Scientist: The target is a metallophosphoesterase from Bacillaceae, possibly just one domain of it, and the binder is a helical minibinder of 88 residues.

Target sequence: MINSQVIEKSQLVAQAKGQIVSDMGGEKVMLSIQNSKYYNLGEVGGDIWEELKQPMTVSNLILRLTEKYEVEKDVCEQQVMHFLTSLKAEGLLLIQDAPNK

Starting binder: SYLERFVKIIIKFVKMVKDSKEAETLEEIEELIKRGYEIIEEAESFLKEVEKATEEELTEQEKSLIFKQGYEIIEDAKQTIAALKRRQ

The two are predicted to dock like this:
Amino acid sequence: MINSQVIEKSQLVAQAKGQIVSDMGGEKVMLSIQNSKYYNLGEVGGDIWEELKQPMTVSNLILRLTEKYEVEKDVCEQQVMHFLTSLKAEGLLLIQDAPNK
Amino acid sequence: SYLERFVKIIIKFVKMVKDSKEAETLEEIEELIKRGYEIIEEAESFLKEVEKATEEELTEQEKSLIFKQGYEIIEDAKQTIAALKRRQ
């Protein structure tokens, strides 16, 4: 196994702080000082980013976006997981396991 | 702030490139070329202001980001303009 930190649907996810984001007509552009580059998040990526202003589980995020876009859940899930994996790789995603009791 | 102004330049550039892929008429192509030159002029003027910014106004890391990405935007805008001119 190459990557033992695959994002799981039970995990809590949120924005990493310190990014500068601006709207581009329904899409978002993000400037990351820490990464010394900018990102075109697009419309769907911008919506995901916006939802992550507050921590939420990956499964809840998928549910909210599936309802918003009226697409097949499997398609939405694949796109969300791909985007979150990209954010994690760039250090732009906060990830937390469900707390132990 | 300098970073917010820079993000607005990025947005203009990204929109110009997106629109260039969808342009079909000669009039659209001519307008995009004009927008491209305007972006280059704005970016060049902005980078001159950034050179003069104090450490309190912009950290070295922030300046480095702006110069790196700003010069890339200028070069890519020139290449986009050249591609548009070949379509005329």

What does the site look like?

Colleague: It is mostly strands, bearing the target's Ile20, Met24, Val29, Leu31 and Tyr38 alongside polar Glu27, Ser36, Lys37 and Asn40, with Ile33 in a loop. The binder meets it with helices 1 and 3. All structures and binding effects here are model predictions, so experiments might show something different.

Scientist: Round 1 changes the binder by p.Val7Trp, p.Gln69Asn and p.Ile73Trp. What happens?

Colleague: Predicted binding is far weaker than for the starting design. Originally, Val7 rests against target Leu31, and Gln69 and Ile73 against target Tyr38. The variant cannot be placed reliably, perhaps because the tryptophans are too bulky.

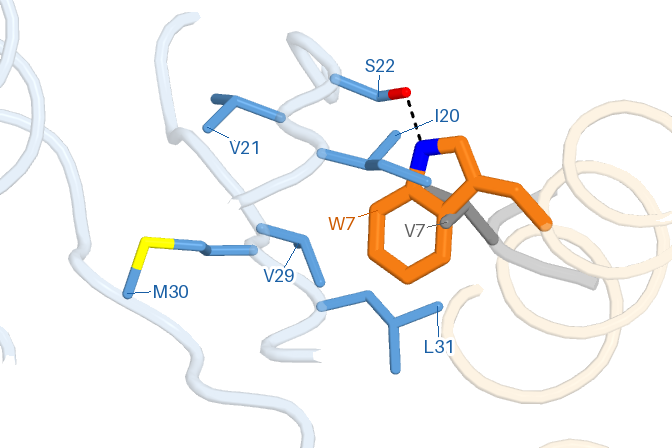
The p.Val7Trp swap, with the old side chain gray, the new one orange, and target residues including Ile20, Val29 and Leu31 blue. The close-ups each come from a single predicted structure, whose polar contacts are dashed; a bond that most other predictions lack is treated as absent in the text.

Scientist: What about p.Val14Tyr with p.Gln61Ile?

Colleague: That pair is predicted to impair binding severely. Binder Val14 touches target Met24, while binder Gln61 hydrogen-bonds to the backbone of target Ile33. An isoleucine side chain cannot make that bond, and tyrosine needs more room, but with no dependable structure either explanation is tentative.

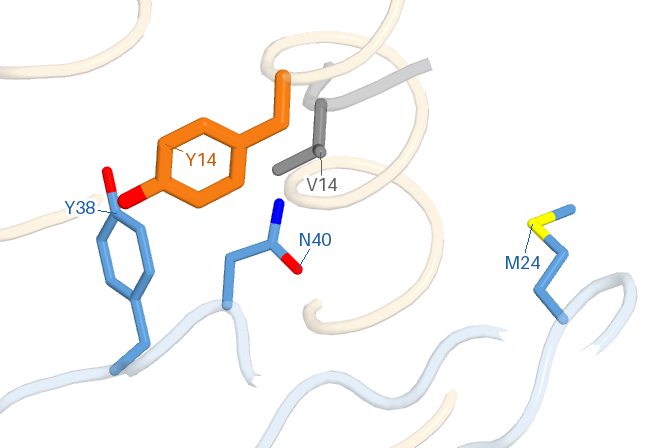
The p.Val14Tyr swap beside target Met24, Tyr38 and Asn40.

Scientist: Round 3 combines p.Lys15Thr, p.Glu62Arg and p.Leu65Lys.

Colleague: This variant is far less likely to bind, by the model. In the running best, Lys15 meets target Met24, Glu62 meets target Ile33, and Leu65 lies against target Leu31, Ile33 and Ser36. The new arrangement is uncertain, though burying lysine's charge in that largely nonpolar patch could be costly.

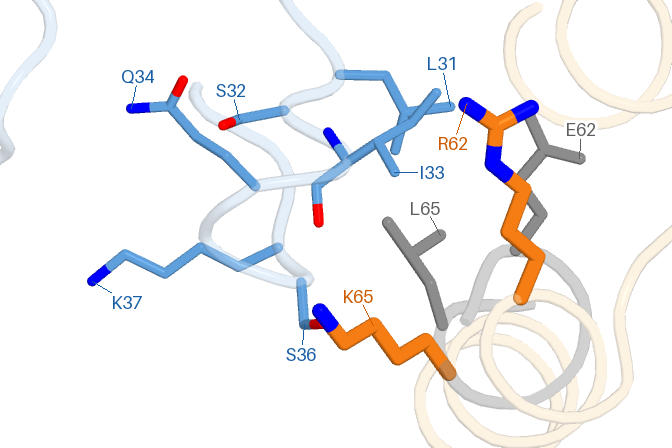
The p.Leu65Lys and p.Glu62Arg swaps, overlaid on the earlier design's pose, near target Leu31, Ile33 and Ser36.

Scientist: And p.Ile10Met, p.Phe13Tyr and p.Val14Leu?

Colleague: Predicted binding is reduced. Binder Met10 keeps isoleucine's contacts with target Val29 and Tyr38, and either ring at 13 only grazes that tyrosine. Binder Leu14 reaches beyond target Met24 to Val29 and Tyr38, while binder Ile11 loses target Val29. The larger leucine may crowd its neighbor.

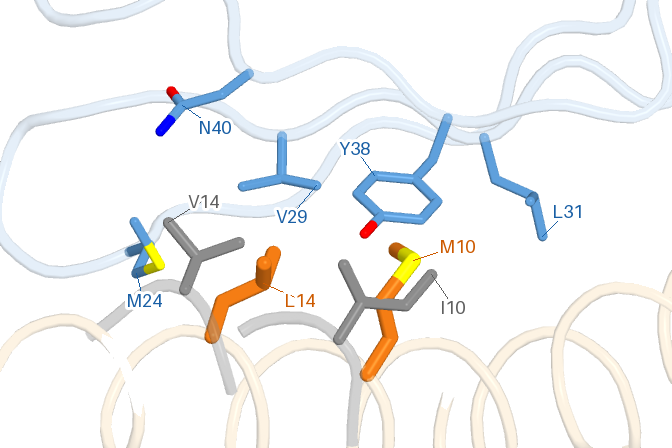
The p.Val14Leu and p.Ile10Met swaps with target Met24, Val29 and Tyr38.

Scientist: How do p.Leu3Ile, p.Ile10Val and p.Phe13Val fare?

Colleague: They are predicted to impair binding greatly. Beforehand, binder Leu3 covers target Ile20 and Leu31, and binder Ile10 covers target Val29 and Tyr38; afterward, no clear docking emerges. Valine may underfill position 10, and added beta-branching may make helix 1 less stable.

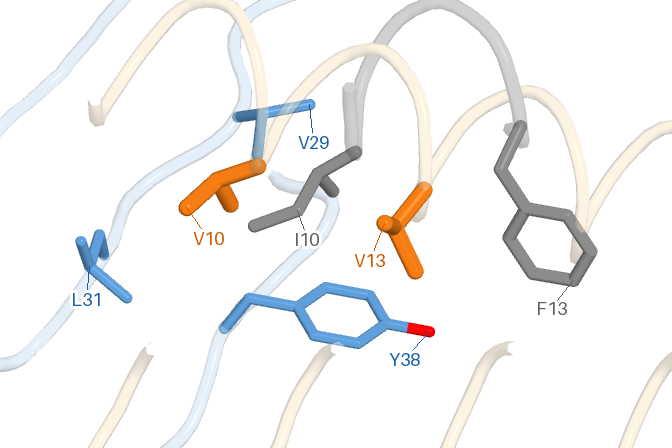
The p.Ile10Val and p.Phe13Val swaps with target Val29, Leu31 and Tyr38.

Scientist: Round 6 alters helix 3 with p.Gln61Leu, p.Glu62Tyr and p.Ile73Tyr.

Colleague: Predicted binding is much weaker. The binder's Gln61 and Glu62 originally touch target Ile33, and its Ile73 touches target Tyr38. The new contacts cannot be trusted, but losing glutamine's hydrogen bond or having to accommodate the rings could contribute.

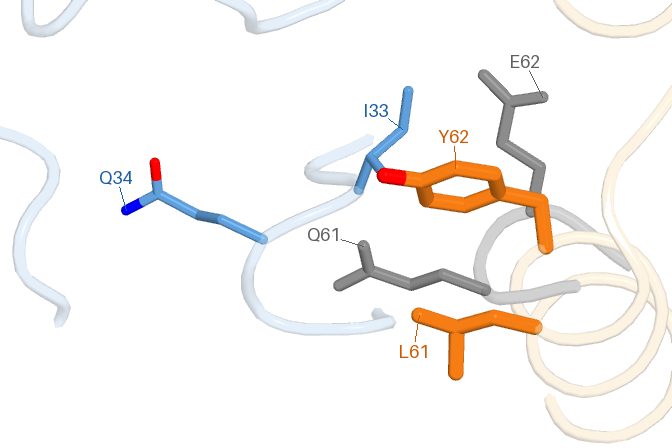
The p.Glu62Tyr and p.Gln61Leu swaps, superimposed on the earlier design's pose, beside target Ile33 and Gln34.

Scientist: What comes of p.Leu3Val, p.Phe13Asn and p.Ile73Met?

Colleague: By the model, the design is less likely to bind. Binder Val3 keeps target Ile20 but no longer reaches Leu31. Binder Met73 loses isoleucine's contact with target Tyr38, and Asn13 loses phenylalanine's faint one. Thinner hydrophobic coverage is a plausible cause.

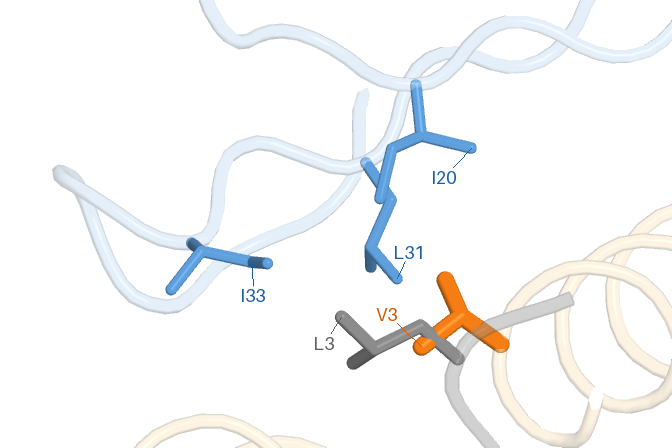
The p.Leu3Val swap with target Ile20, Leu31 and Ile33.

Scientist: Round 8 brings p.Leu3Glu, p.Val7Leu and p.Ile73Lys.

Colleague: Predicted binding is sharply reduced, and the binder finds no convincing position. Charges replace the side chains that lie against target Ile20, Leu31 and Tyr38, which probably suits those surfaces poorly. Leucine at binder position 7 also adds bulk where valine meets target Leu31.

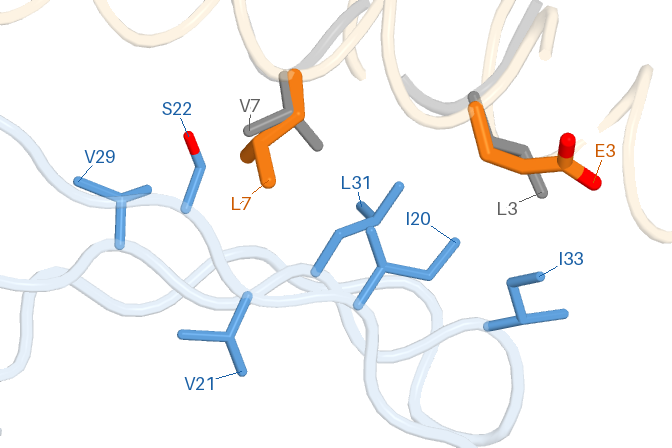
The p.Val7Leu and p.Leu3Glu swaps near target Ile20, Val29 and Leu31.

Scientist: What about p.Ile11Phe, p.Lys18Glu and p.Leu65His?

Colleague: Together they are predicted to impair binding. Binder Lys18's salt bridge to target Glu27 gives way to neighboring negative charges, and His65 loses leucine's contact with target Leu31. These costs seem to outweigh the gains: binder Phe11 spreads onto target Glu27 and Lys28, Glu18 hydrogen-bonds to target Asn40, His65 bonds to target Ser36 and the Ile33 backbone, and binder Lys15 takes over the salt bridge.

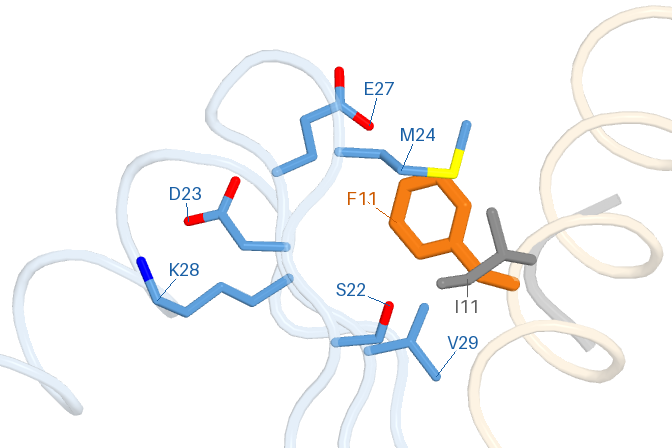
The p.Ile11Phe swap among target Met24, Glu27, Lys28 and Val29.

Scientist: And p.Ile10Lys with p.Phe13Leu?

Colleague: The model makes this variant much less likely to bind, so the start remains the running best. Binder Phe13 scarcely reaches the target, whereas Ile10 sits against target Val29 and Tyr38. A charge there is the likelier problem, although no reliable complex is available to confirm it.

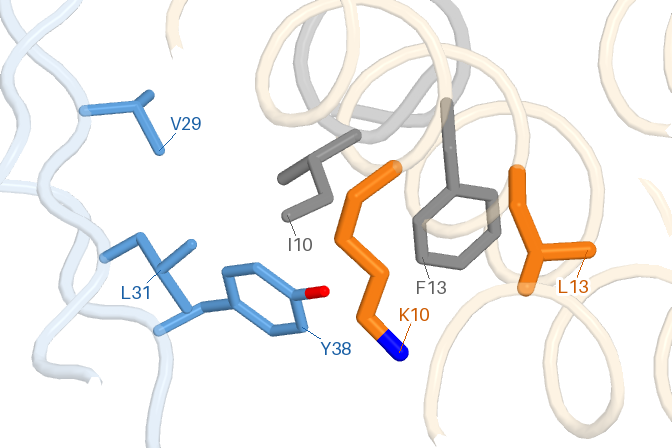
The p.Ile10Lys and p.Phe13Leu swaps with target Val29, Leu31 and Tyr38.

Scientist: Round 11 combines p.Ile11Ala, p.Phe13Asn and p.Lys15Phe.

Colleague: Predicted binding is far stronger, and this becomes the running best. Binder Ala11 retains target Met24 and Val29, while Phe15 extends lysine's contact with target Met24 to Glu27 and Val29. Binder Asn13 makes no lasting contact. Elsewhere, binder Val7 gains target Ile20 and Val21, though some contacts lapse, including binder Phe6 with target Leu31. A small residue at 11 may let helix 1 settle more snugly, but no swap is tested alone.

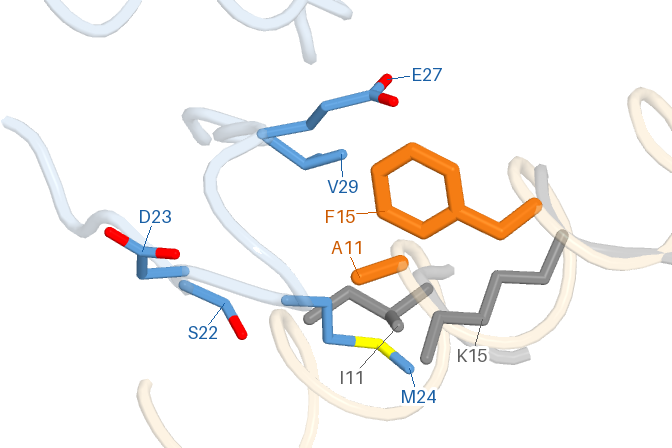
The p.Ile11Ala and p.Lys15Phe swaps with target Met24, Glu27 and Val29.

Scientist: On that background, what do p.Phe15Val and p.Lys18Arg do?

Colleague: Predicted binding is essentially unchanged, and neither is kept. Binder Val15 touches only target Met24, while Arg18 preserves the salt bridge to target Glu27 and hydrogen-bonds to the backbone of target Gly25. Either the ring is dispensable or the new contacts offset its loss.

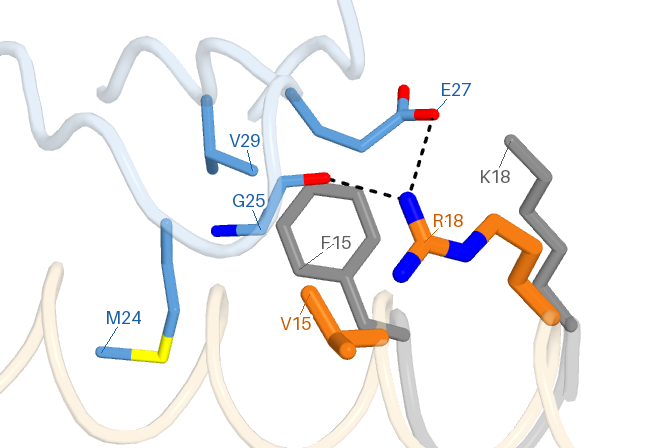
The p.Phe15Val and p.Lys18Arg swaps with target Met24, Gly25 and Glu27.

Scientist: How about p.Ile10Met with p.Leu65Val?

Colleague: The variant is about as likely to bind, by the model, so the running best stands. Binder Met10 trades target Val29 for Leu31 while holding Tyr38. Binder Val65 gives up target Leu31 but keeps Ile33 and Ser36. The nonpolar packing appears simply to be redistributed.

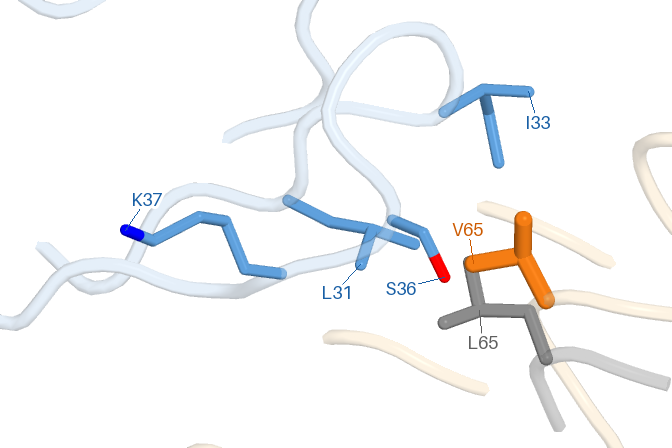
The p.Leu65Val swap near target Leu31, Ile33 and Ser36.

Scientist: Round 14 pairs p.Leu65Ala with p.Gln69Leu.

Colleague: The pair is predicted to improve binding, and both swaps join the running best. Where binder Gln69 touches just target Tyr38, leucine spans target Ser36, Lys37 and Tyr38. Binder Ala65 releases target Leu31, which the binder's Phe6 and Ile10 pick up. Alanine may make room for leucine, one helical turn away, to lie along the strand.

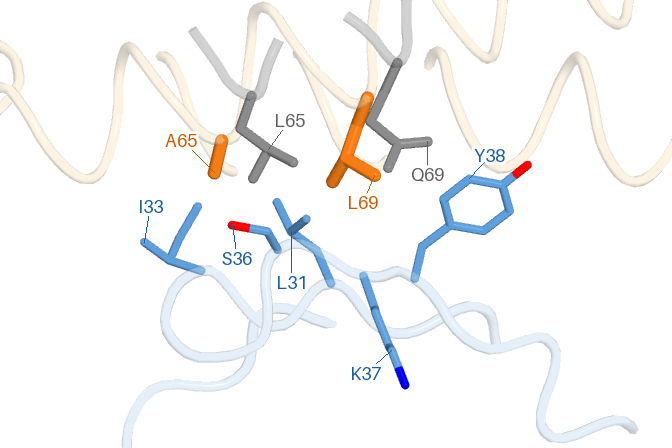
The p.Gln69Leu and p.Leu65Ala swaps with target Ile33, Ser36, Lys37 and Tyr38.

Scientist: What follows from p.Leu3Pro and p.Leu32Ala?

Colleague: Predicted binding stays about level, and neither is carried forward. Binder Pro3 keeps target Ile20 but loses Ile33, while binder Glu4 gains target Ile20. Proline is often tolerated in a helix's first turn, which may apply here. Binder position 32, in helix 2, has no persistent target contact either way.

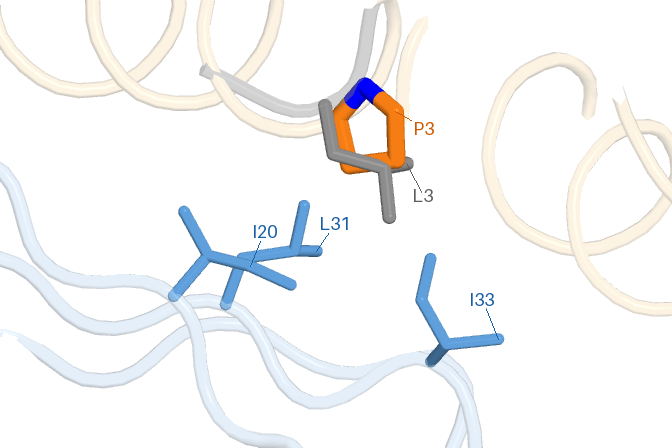
The p.Leu3Pro swap with target Ile20, Leu31 and Ile33.

Scientist: And p.Gln61Val with p.Leu69Gln?

Colleague: Predicted binding is weaker. Binder Val61 only brushes target Ile33, which glutamine rests against. Binder Gln69 keeps leucine's partners and adds a hydrogen bond to the backbone of target Ser36. That bond may not repay the cost of burying a polar group, or the loss at 61 may dominate.

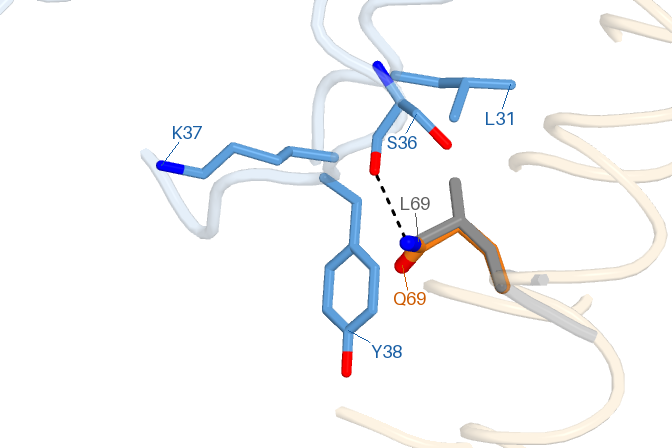
The p.Leu69Gln swap beside target Ser36, Lys37 and Tyr38.

Scientist: Which design ranks highest overall?

Colleague: The one from round 14, carrying p.Ile11Ala, p.Phe13Asn, p.Lys15Phe, p.Leu65Ala and p.Gln69Leu. Its predicted binding is far stronger than the start's, and its interface is modelled with confidence.

Final binder: SYLERFVKIIAKNVFMVKDSKEAETLEEIEELIKRGYEIIEEAESFLKEVEKATEEELTEQEKSAIFKLGYEIIEDAKQTIAALKRRQ

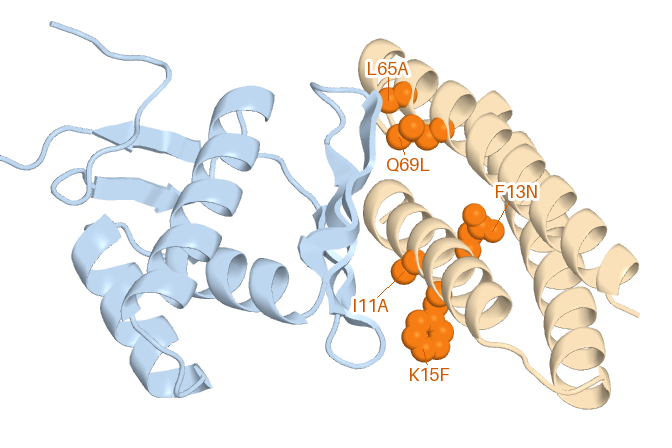
The whole final complex, with the target pale blue, the binder pale orange, and side chains that differ from the start as orange spheres.

Scientist: So what does this target want from a binder?

Colleague: The predictions favor a nonpolar face with carefully sized side chains. On binder helix 1, Leu3, Phe6, Val7, Ile10 and Val14 cover the target's Ile20, Val29, Leu31 and Tyr38. A small residue at binder position 11 with a hydrophobic one at 15 suits target Met24, and lysine or arginine at 18 complements target Glu27.

On helix 3, they favor small Ala65 together with Leu69 along the target's Ser36 to Tyr38. Binder Ile73 stays against that tyrosine, and binder Gln61 and Glu62 against target Ile33.

Variants with charges at binder positions 3, 10, 65 or 73, an acid at 18, large rings at 7, 11, 14 or 73, or a hydrophobic replacement for Gln61 all have weaker predicted binding. Those choices are best avoided, with the caution that every round combines swaps, so each single-position preference remains an inference.